Editing a nanobody against a DUF6916 domain

The surface this nanobody covers is a patch of beta strands and neighboring loops on a DUF6916 domain-containing protein from Pleioneaceae. It mixes aromatic and aliphatic side chains with polar and charged ones. Every structure and every verdict on binding here comes from computation, and none from experiment.

Target sequence: MEKFNYQTLKSMQGEKLTLKNSDDTQVELTVDEISTTQAHDDKREAFSVLLSGDKETPLAQGTYQINHQSFGEVSLFMSPNSETEYEIIINRELQE

Starting nanobody: QVQLVQSGGGLVQAGGSLRLSCAASVRIDSLLVLGWYRQAPGKQRELVADIYHRGYIIYADSGKGRFTISRDNAKNTVYLQMNRLKPEDTAVYYCHAISKEGPYEEAWGQGTQVTVSS

Here is the predicted structure of the unmutated complex.
């Protein structure tokens, strides 16, 4: 989880992530855009990750296991923005 | 904690219309998704409609073309306009929300009975 951060994801635009839901169904999504949100500052990491997928494999909202060599495996809530675009929102306090 | 207070509902004849309302205790722009579920006796709770924070809307097939979800940010309220109601739409309808902030807390409204007579 600590490696799933703004700097890591910003460096990953265009790369593919592997996602798995509770059904053991695996799908790849492409990292499109990473943007900080209004809450982001020196004490709080707050950003949005936009991911794109295939129209033929629509994904429901839910918690997914997400894998990439840059951050390993994390479980994160993901919601749809369209039939092909998804979003993960991070908002957490940074440790001193 | 998000609180959702529902209003609307009741008894209506088949072919009629109802509008359900759900007021949130927080600004709607703090919510990731806001929507409606329903549960008929002996059945599992099922999605009716969701509206996501960026404006994406999902309708379940059972109400597609007849139901319209909308929101009023100034009133912190989401609506479900139900037209051409059928007896099979009879159920308790629940407002549902998920906050944007982790840990992605869910909130449910108290439930509103909708009864459609033939």
């Amino acid at each position: 989880m600590e490696k799933f951060n703004y700097q890591t994801l910003k460096s990953m635009q265009g790369e593919k992530l592997t996602l798995k839901n509770s059904d053991d169904t695996q799908v790849e999504l492409t990292v499109d855009e990473i943007s900080t949100t209004q809450a982001h500052d020196d004490k709080r990491e707050a950003f949005s990750v936009l991911l794109s997928g295939d129209k033929e494999t629509p994904l429901a909202q839910g918690t997914y296991q997400i894998n990439h060599q840059s951050f390993g495996e994390v479980s994160l809530f993901m919601s749809p923005n369209s039939e092909t675009e998804y979003e993960i929102i991070i908002n957490r306090e940074l440790q001193e | 904690q998000v609180q959702l207070v529902q209003s609307g509902g009741g008894l209506v004849q088949a072919g009629g219309s109802l509008r359900l309302s759900c007021a949130a205790s927080v600004r709607i722009d703090s919510l990731l998704v806001l929507g409606w579920y329903r549960q008929a006796p002996g059945k599992q709770r099922e999605l009716v409609a969701d509206i996501y924070h960026r404006g994406y809307i999902i309708y379940a097939d059972s109400g597609k073309g007849r139901f319209t979800i909308s929101r009023d940010n100034a009133k912190n309220t989401v609506y479900l306009q139900m037209n051409r109601l059928k007896p099979e739409d009879t159920a308790v309808y629940y407002c549902h929300a998920i906050s944007k902030e982790g840990p992605y807390e869910e909130a449910w409204g108290q439930g509103t009975q909708v009864t459609v007579s033939s």

Residues are numbered sequentially along each chain, with no antibody numbering scheme. In the starting model, the binder's CDR2 loop lies against the target's Q61, E87 and the stretch from S79 to S82. CDR1 meets the target's F77 and S79, and CDR3 meets its F77 and I89. Each step edits the baseline, meaning the best nanobody so far.

Step 1 changes Y to R at position 52, in CDR2. The tyrosine hydrogen-bonds to the target's Q61 and rests against Q61, S79 and P80. The prediction is that this edit greatly weakens binding. The variant cannot be placed reliably on the target, so its contacts are unknown. A flexible, charged arginine is probably a poor substitute for a flat ring here.

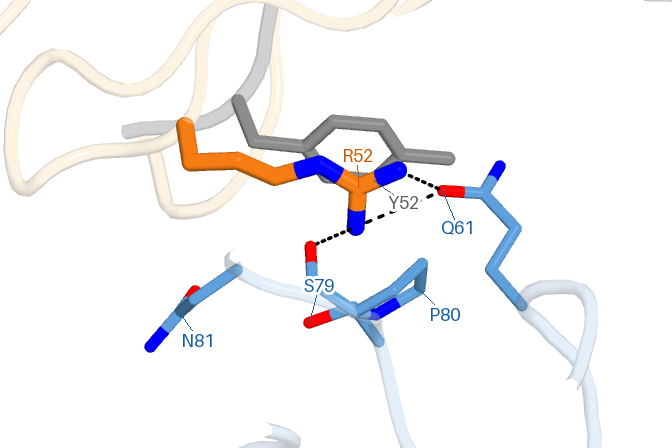
Y to R at position 52 near target Q61, S79, P80 and N81, with the old side chain in gray, the new one in orange and target residues in blue. In every panel, a dashed line is a polar contact in that particular model; the discussion ignores those that don't recur across predictions.

Step 2 changes R to Y at position 54, where the arginine lies against the target's N81 and forms a salt bridge with its E87. In the presence of tyrosine, predicted binding appears sharply diminished. No dependable binding geometry emerges. Tyrosine cannot pair a charge with the glutamate, which is the likely cause.

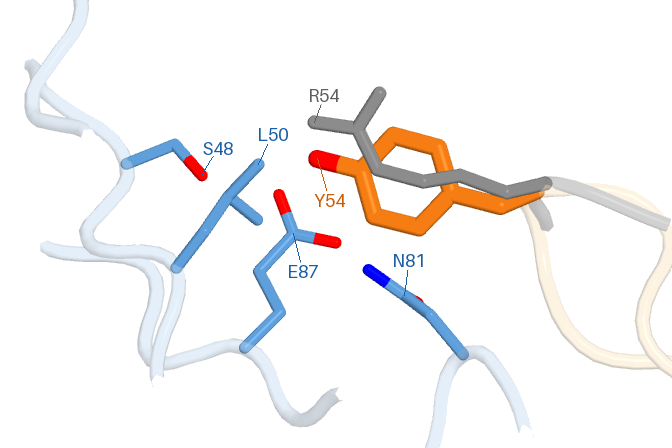
R to Y at position 54, with the variant laid onto the earlier design's pose, near target S48, L50, N81 and E87.

Step 3 changes I to Q at position 98, a CDR3 residue that touches the target's F77. Following this edit, the nanobody is expected to bind far more weakly. Its placement becomes uncertain, plausibly because a polar amide suits this spot beside a phenyl ring less well than a hydrocarbon does.

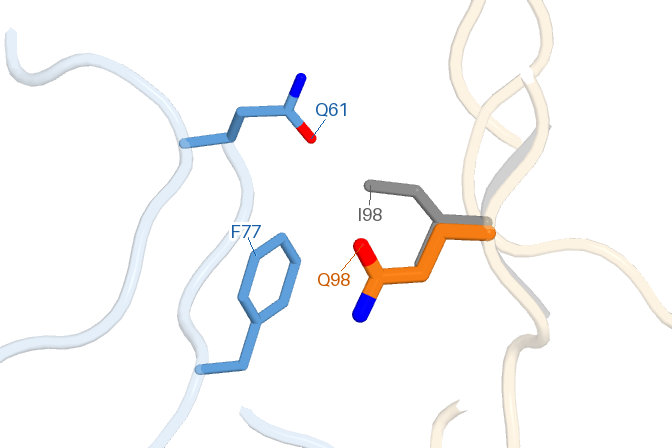
I to Q at position 98, beside target Q61 and F77.

Step 4 changes Y to D at position 56, whose ring covers the target's P80, N81 and S82. With aspartate in place, modelled binding falls steeply, and the starting design remains the baseline. The model finds no convincing arrangement for the pair. Aromatic rings often stack well on proline, and a short carboxylate probably cannot replace that surface.

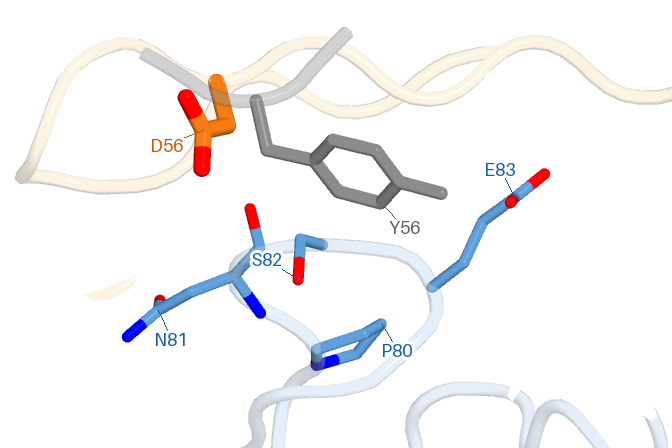
Y to D at position 56, beside target P80, N81, S82 and E83.

Step 5 changes V to I at position 33, in CDR1, where valine only grazes the target's Q61. Against the baseline, the advantage in predicted binding goes to the variant, and the edit is carried forward. Isoleucine settles against the target's Q61 and F77, so its extra carbon seems to fill a small gap in this design.

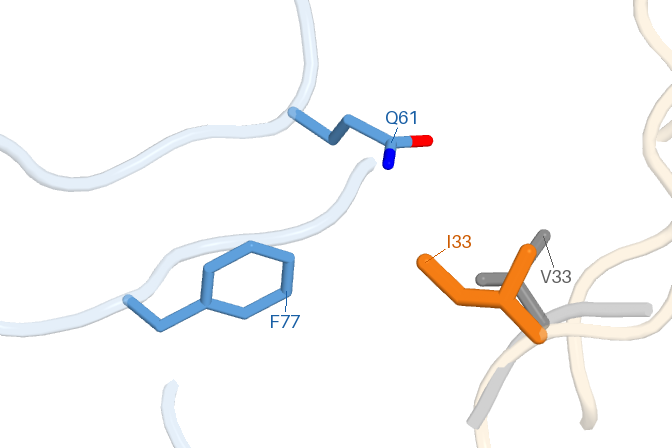
V to I at position 33, beside target Q61 and F77.

Step 6 changes I to V at position 98. In the new baseline, this isoleucine only brushes the target's Q61 and F77. The calculation suggests that the edit leaves binding about unchanged, and it is not kept. Valine makes no consistent contact with the target. Set beside the glutamine result, this suggests that nonpolar character matters more here than reach.

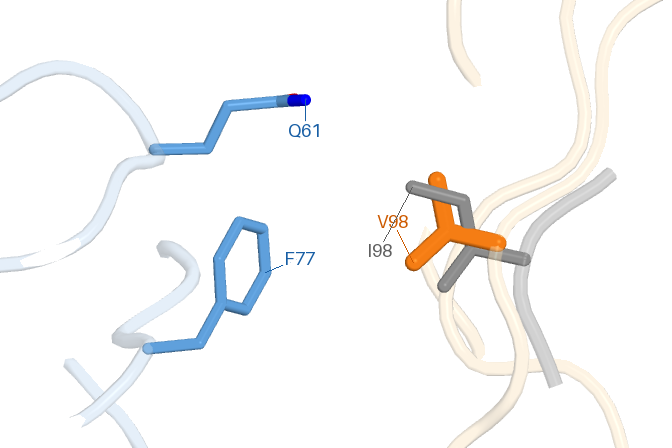
I to V at position 98, beside target Q61 and F77.

Step 7 combines I to L at position 28, L to I at position 32 and G to Y at position 102. Of the old residues, only L32 holds steady contact, with the target's F77 and S79. In the presence of these edits, computed binding appears enhanced, and all three enter the baseline.

The binder's L28 still has no steady contact, and I32 keeps the contact with target F77. In CDR3, Y102 lies against the target's M1 and L76, and its backbone hydrogen-bonds to the backbone of target N91. Elsewhere, binder H53 gains contact with target I89, binder Y104 reaches target L76, and binder E101 forms a salt bridge with target R44. Replacing a flexible glycine with a ring may both add surface and steady the loop, but the gain cannot be assigned to any one edit.

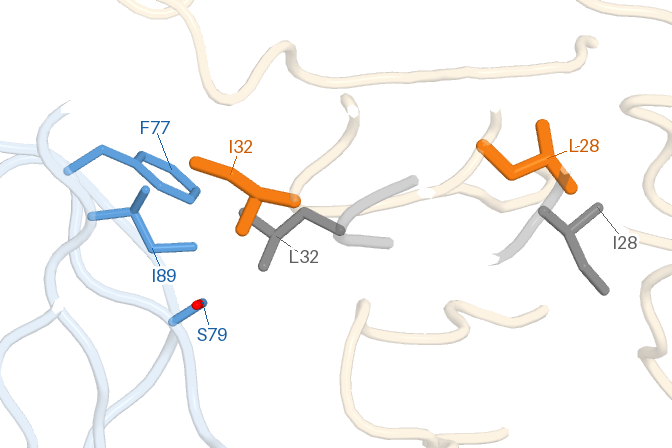
L to I at position 32 and I to L at position 28, with target F77, S79 and I89.

Step 8 changes I to V at position 33, reversing the edit that put isoleucine against the target's Q61 and F77. Following this reversal, the nanobody is predicted to bind more strongly, so valine returns to the baseline. It once more just skims target Q61, and the contacts do not explain the gain. The preferred size at this position seems to depend on the surroundings, perhaps on the binder's new I32 next door.

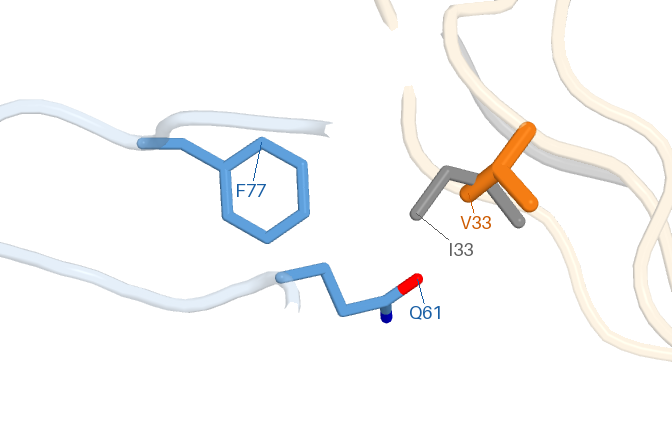
I to V at position 33, beside target Q61 and F77.

Step 9 combines D to F at position 50, Y to H at position 56 and K to M at position 100. The aspartate lightly touches the target's Q61, the tyrosine covers its P80 to S82, and the lysine leans on its I89. With these edits in place, predicted binding falls. Phenylalanine presses on target Q61 and methionine retains target I89, while histidine keeps target P80 and N81 but loses S82. The smaller ring may contribute, although the edits are not separated.

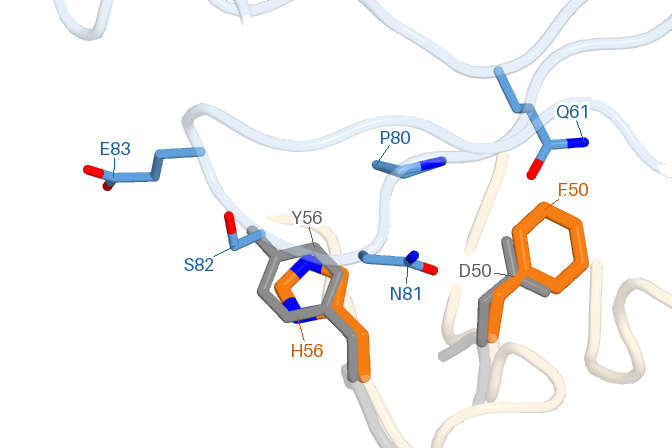
Y to H at position 56 and D to F at position 50, with target Q61, P80, N81, S82 and E83.

Step 10 changes Y to W at position 52, replacing the ring that sits on the target's Q61, S79 and P80. In modelled binding, the baseline has a large advantage over this variant. Tryptophan touches the same target residues and adds F77, but the hydrogen bond to Q61 is gone. The site probably depends on tyrosine's particular size and hydrogen bonding, for which extra surface does not compensate.

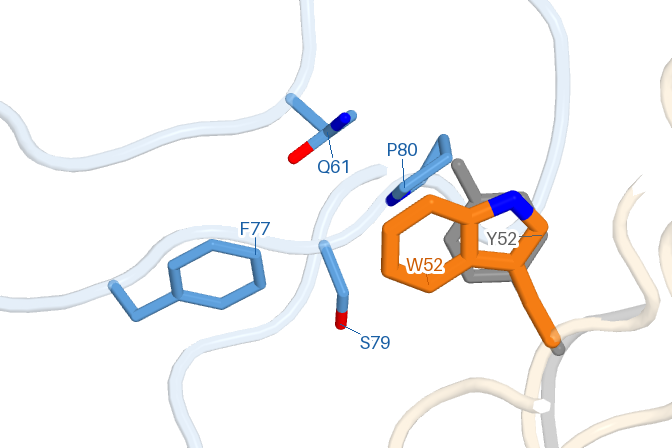
Y to W at position 52, among target Q61, F77, S79 and P80.

Step 11 again changes I to V at position 98, where isoleucine now rests on the target's F77. The expectation from the model is that binding stays much the same, and isoleucine is retained. Valine also reaches target F77, so either branched hydrocarbon seems to serve.

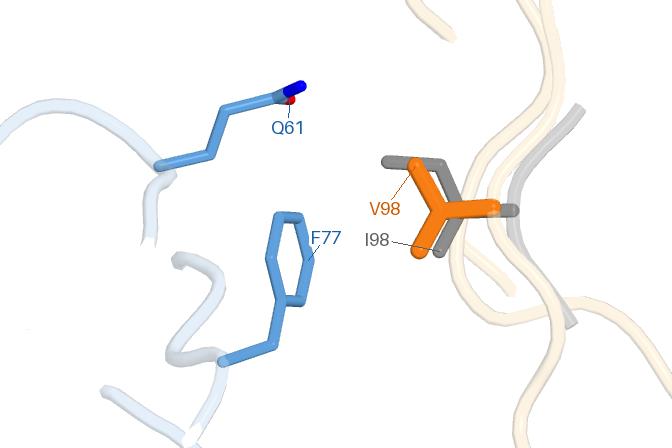
I to V at position 98, with target Q61 and F77.

Step 12 combines I to T at position 32, Y to T at position 56 and E to R at position 101. On the target, the old residues respectively touch F77, cover P80 to S82 and pair with R44. In the presence of these edits, predicted binding appears greatly diminished, and no trustworthy complex is obtained. Added polarity beside a phenyl ring, loss of an aromatic cover and repulsion between arginines could each play a part.

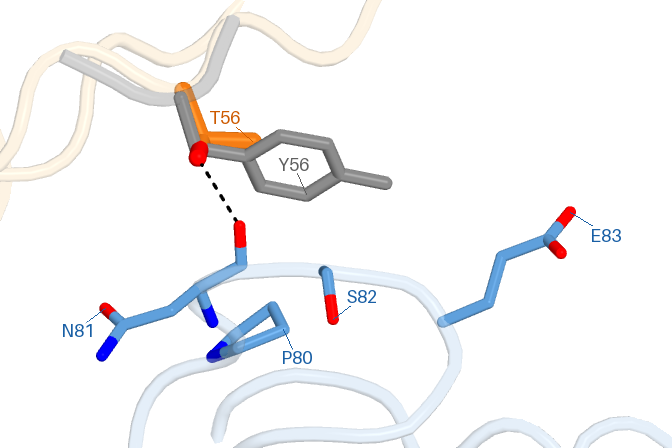
Y to T at position 56, beside target P80, N81, S82 and E83.

Step 13 changes R to K at position 54, where arginine contacts the target's N81 and pairs with its E87. Following this edit, the nanobody is expected to bind about as strongly as before, and arginine stays. Lysine preserves the salt bridge without the other packing. Together with the tyrosine result, this points to positive charge as the main requirement.

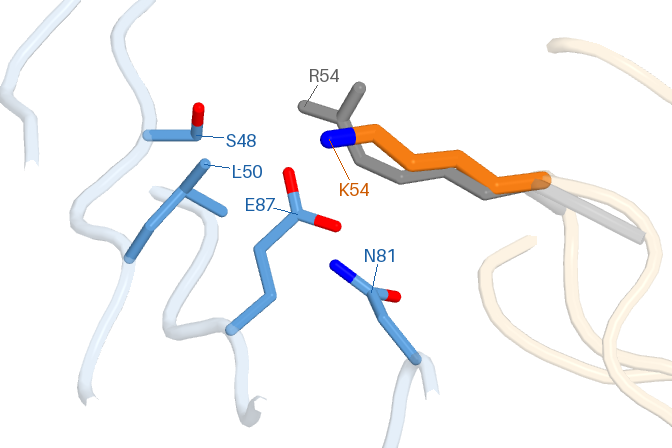
R to K at position 54, near target S48, L50, N81 and E87.

Step 14 changes V to T at position 33, which has only glancing contact with the target's Q61. With threonine in place, computed binding falls. The glancing contact persists, so the interface offers no clear explanation. Threonine is close to valine in shape, which suggests that its hydroxyl is unwelcome here.

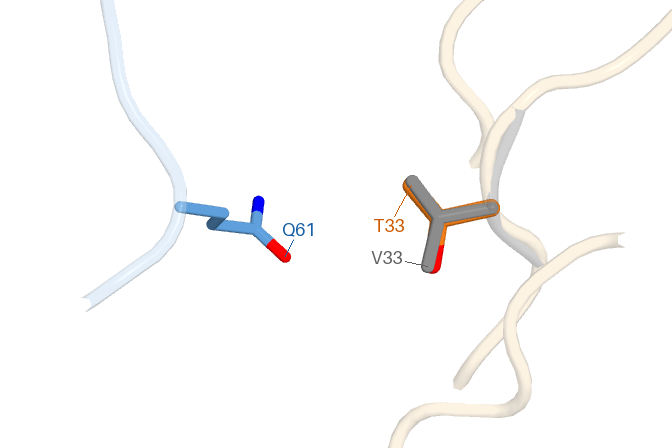
V to T at position 33, beside target Q61.

Step 15 combines D to Y at position 50, Y to H at position 52 and E to M at position 101. The aspartate grazes the target's Q61, the tyrosine hydrogen-bonds to it while covering S79 and P80, and the glutamate pairs with target R44. The advantage in predicted binding goes to the baseline.

The binder's Y50 now lies on target Q61. Its H52 hydrogen-bonds to target S79 and E87 and touches N81, and its M101 rests on target R44 and N91. The binder's I32 also reaches target I89, and its V33 meets target Q61 and F77. These new contacts may not repay the loss of the tyrosine's interactions and the salt bridge.

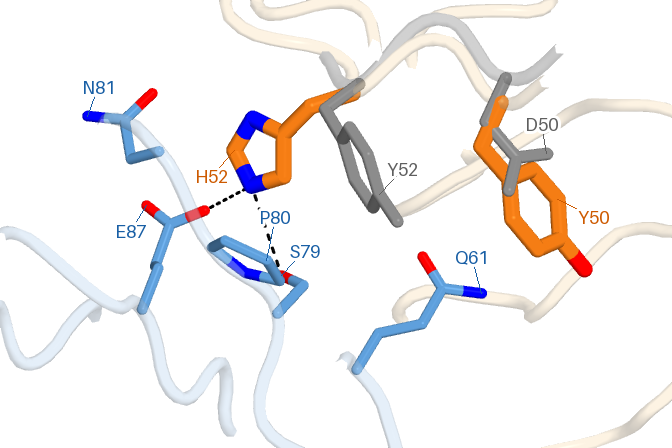
Y to H at position 52 and D to Y at position 50, with target Q61, S79, P80, N81 and E87.

Step 16 changes Y to G at position 56, removing the side chain that spans the target's P80, N81 and S82. The prediction is that this edit weakens binding severely. Glycine holds no lasting contact there. Since it brings no charge, the result suggests that losing the ring could also account for the earlier aspartate outcome.

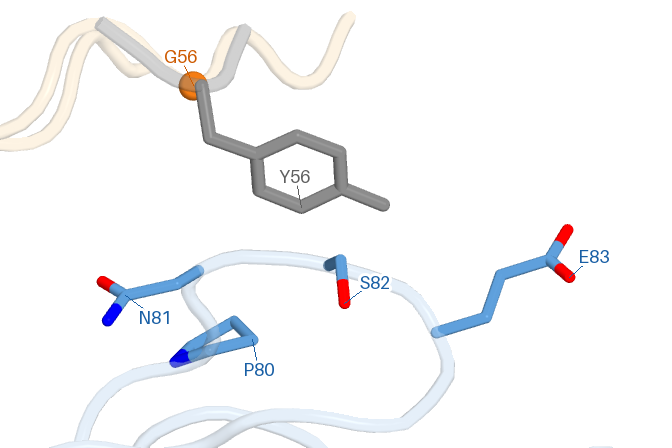
Y to G at position 56, beside target P80, N81, S82 and E83.

Step 17 combines E to V at position 101, Y to A at position 102 and Y to V at position 104. The binder's E101 pairs with target R44, and its Y102 engages target M1, L76 and N91. Its Y104 lies on target L76 and F77 and hydrogen-bonds to the backbone of I89. In the presence of these edits, modelled binding appears much diminished. V101 has no stable contact, A102 scarcely reaches target N91, and V104 keeps only target F77. The smaller side chains probably give up much of CDR3's hold.

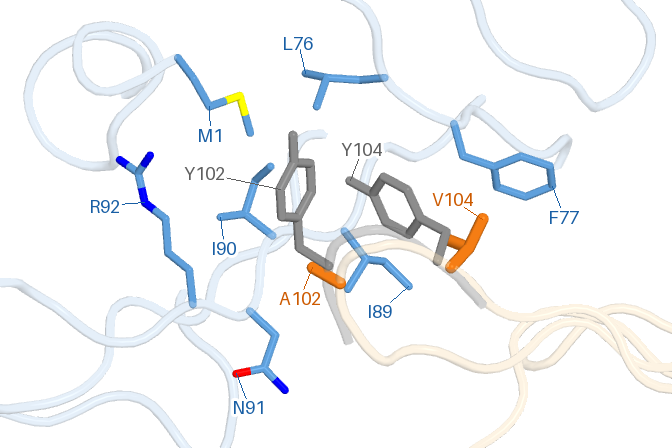
Y to V at position 104 and Y to A at position 102, with target M1, L76, F77, I89, I90, N91 and R92.

Step 18 replaces the same salt-bridging glutamate and contacting tyrosines, with E to G at position 101, Y to D at position 102 and Y to P at position 104. Following these edits, the nanobody is predicted to bind more weakly. G101 brushes target I89 and N91, and P104 touches target F77. D102 keeps the backbone hydrogen bond with target N91 and forms a salt bridge with target R92. Those polar links may explain why the loss is smaller than in step 17.

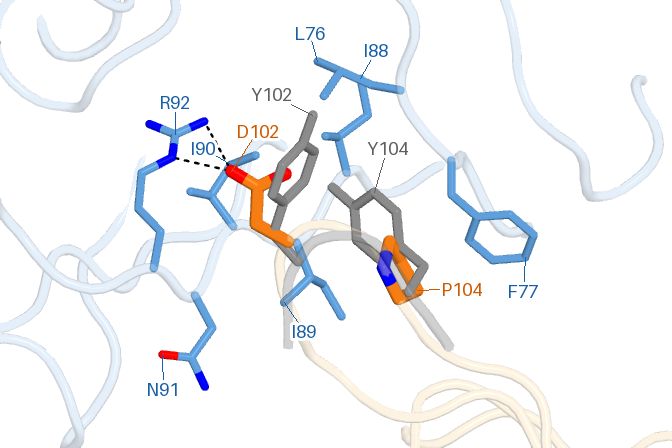
Y to D at position 102 and Y to P at position 104, with target L76, F77, I88, I89, I90, N91 and R92.

The best design overall is the baseline set in step 8. It differs from the start by I to L at position 28, L to I at position 32 and G to Y at position 102. Its predicted binding is far better than that of the starting nanobody, and its interface is modelled with confidence.

Final nanobody: QVQLVQSGGGLVQAGGSLRLSCAASVRLDSLIVLGWYRQAPGKQRELVADIYHRGYIIYADSGKGRFTISRDNAKNTVYLQMNRLKPEDTAVYYCHAISKEYPYEEAWGQGTQVTVSS

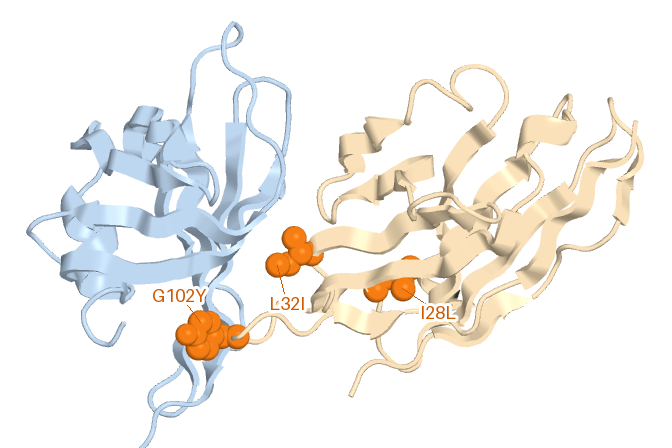
The whole final complex, with the target in pale blue, the binder in pale orange and side chains that differ from the start as orange spheres.

The predictions favor a binder that holds this target through both CDR2 and CDR3. In CDR2, they favor tyrosine at position 52 for its fit and its hydrogen bond to target Q61, and tyrosine at position 56 to cover target P80 to S82. Position 54 calls for arginine or lysine facing target E87, to which the unedited H53 also hydrogen-bonds. In CDR3, the favored combination is glutamate at 101 facing target R44, with tyrosines at 102 and 104 that cover target M1, L76 and F77 and hydrogen-bond to the backbone at N91 and I89. The evidence for these three positions comes only from grouped edits.

Around these anchors, the predictions favor modest nonpolar side chains: isoleucine or valine at 98, and valine at 33 once the edits of step 7 are present. They argue against polar replacements at 33 and 98, arginine or tryptophan at 52, losing the charge at 54, removing the ring at 56, and stripping the CDR3 contacts together. On this surface, added contact alone is an unreliable guide to better predicted binding.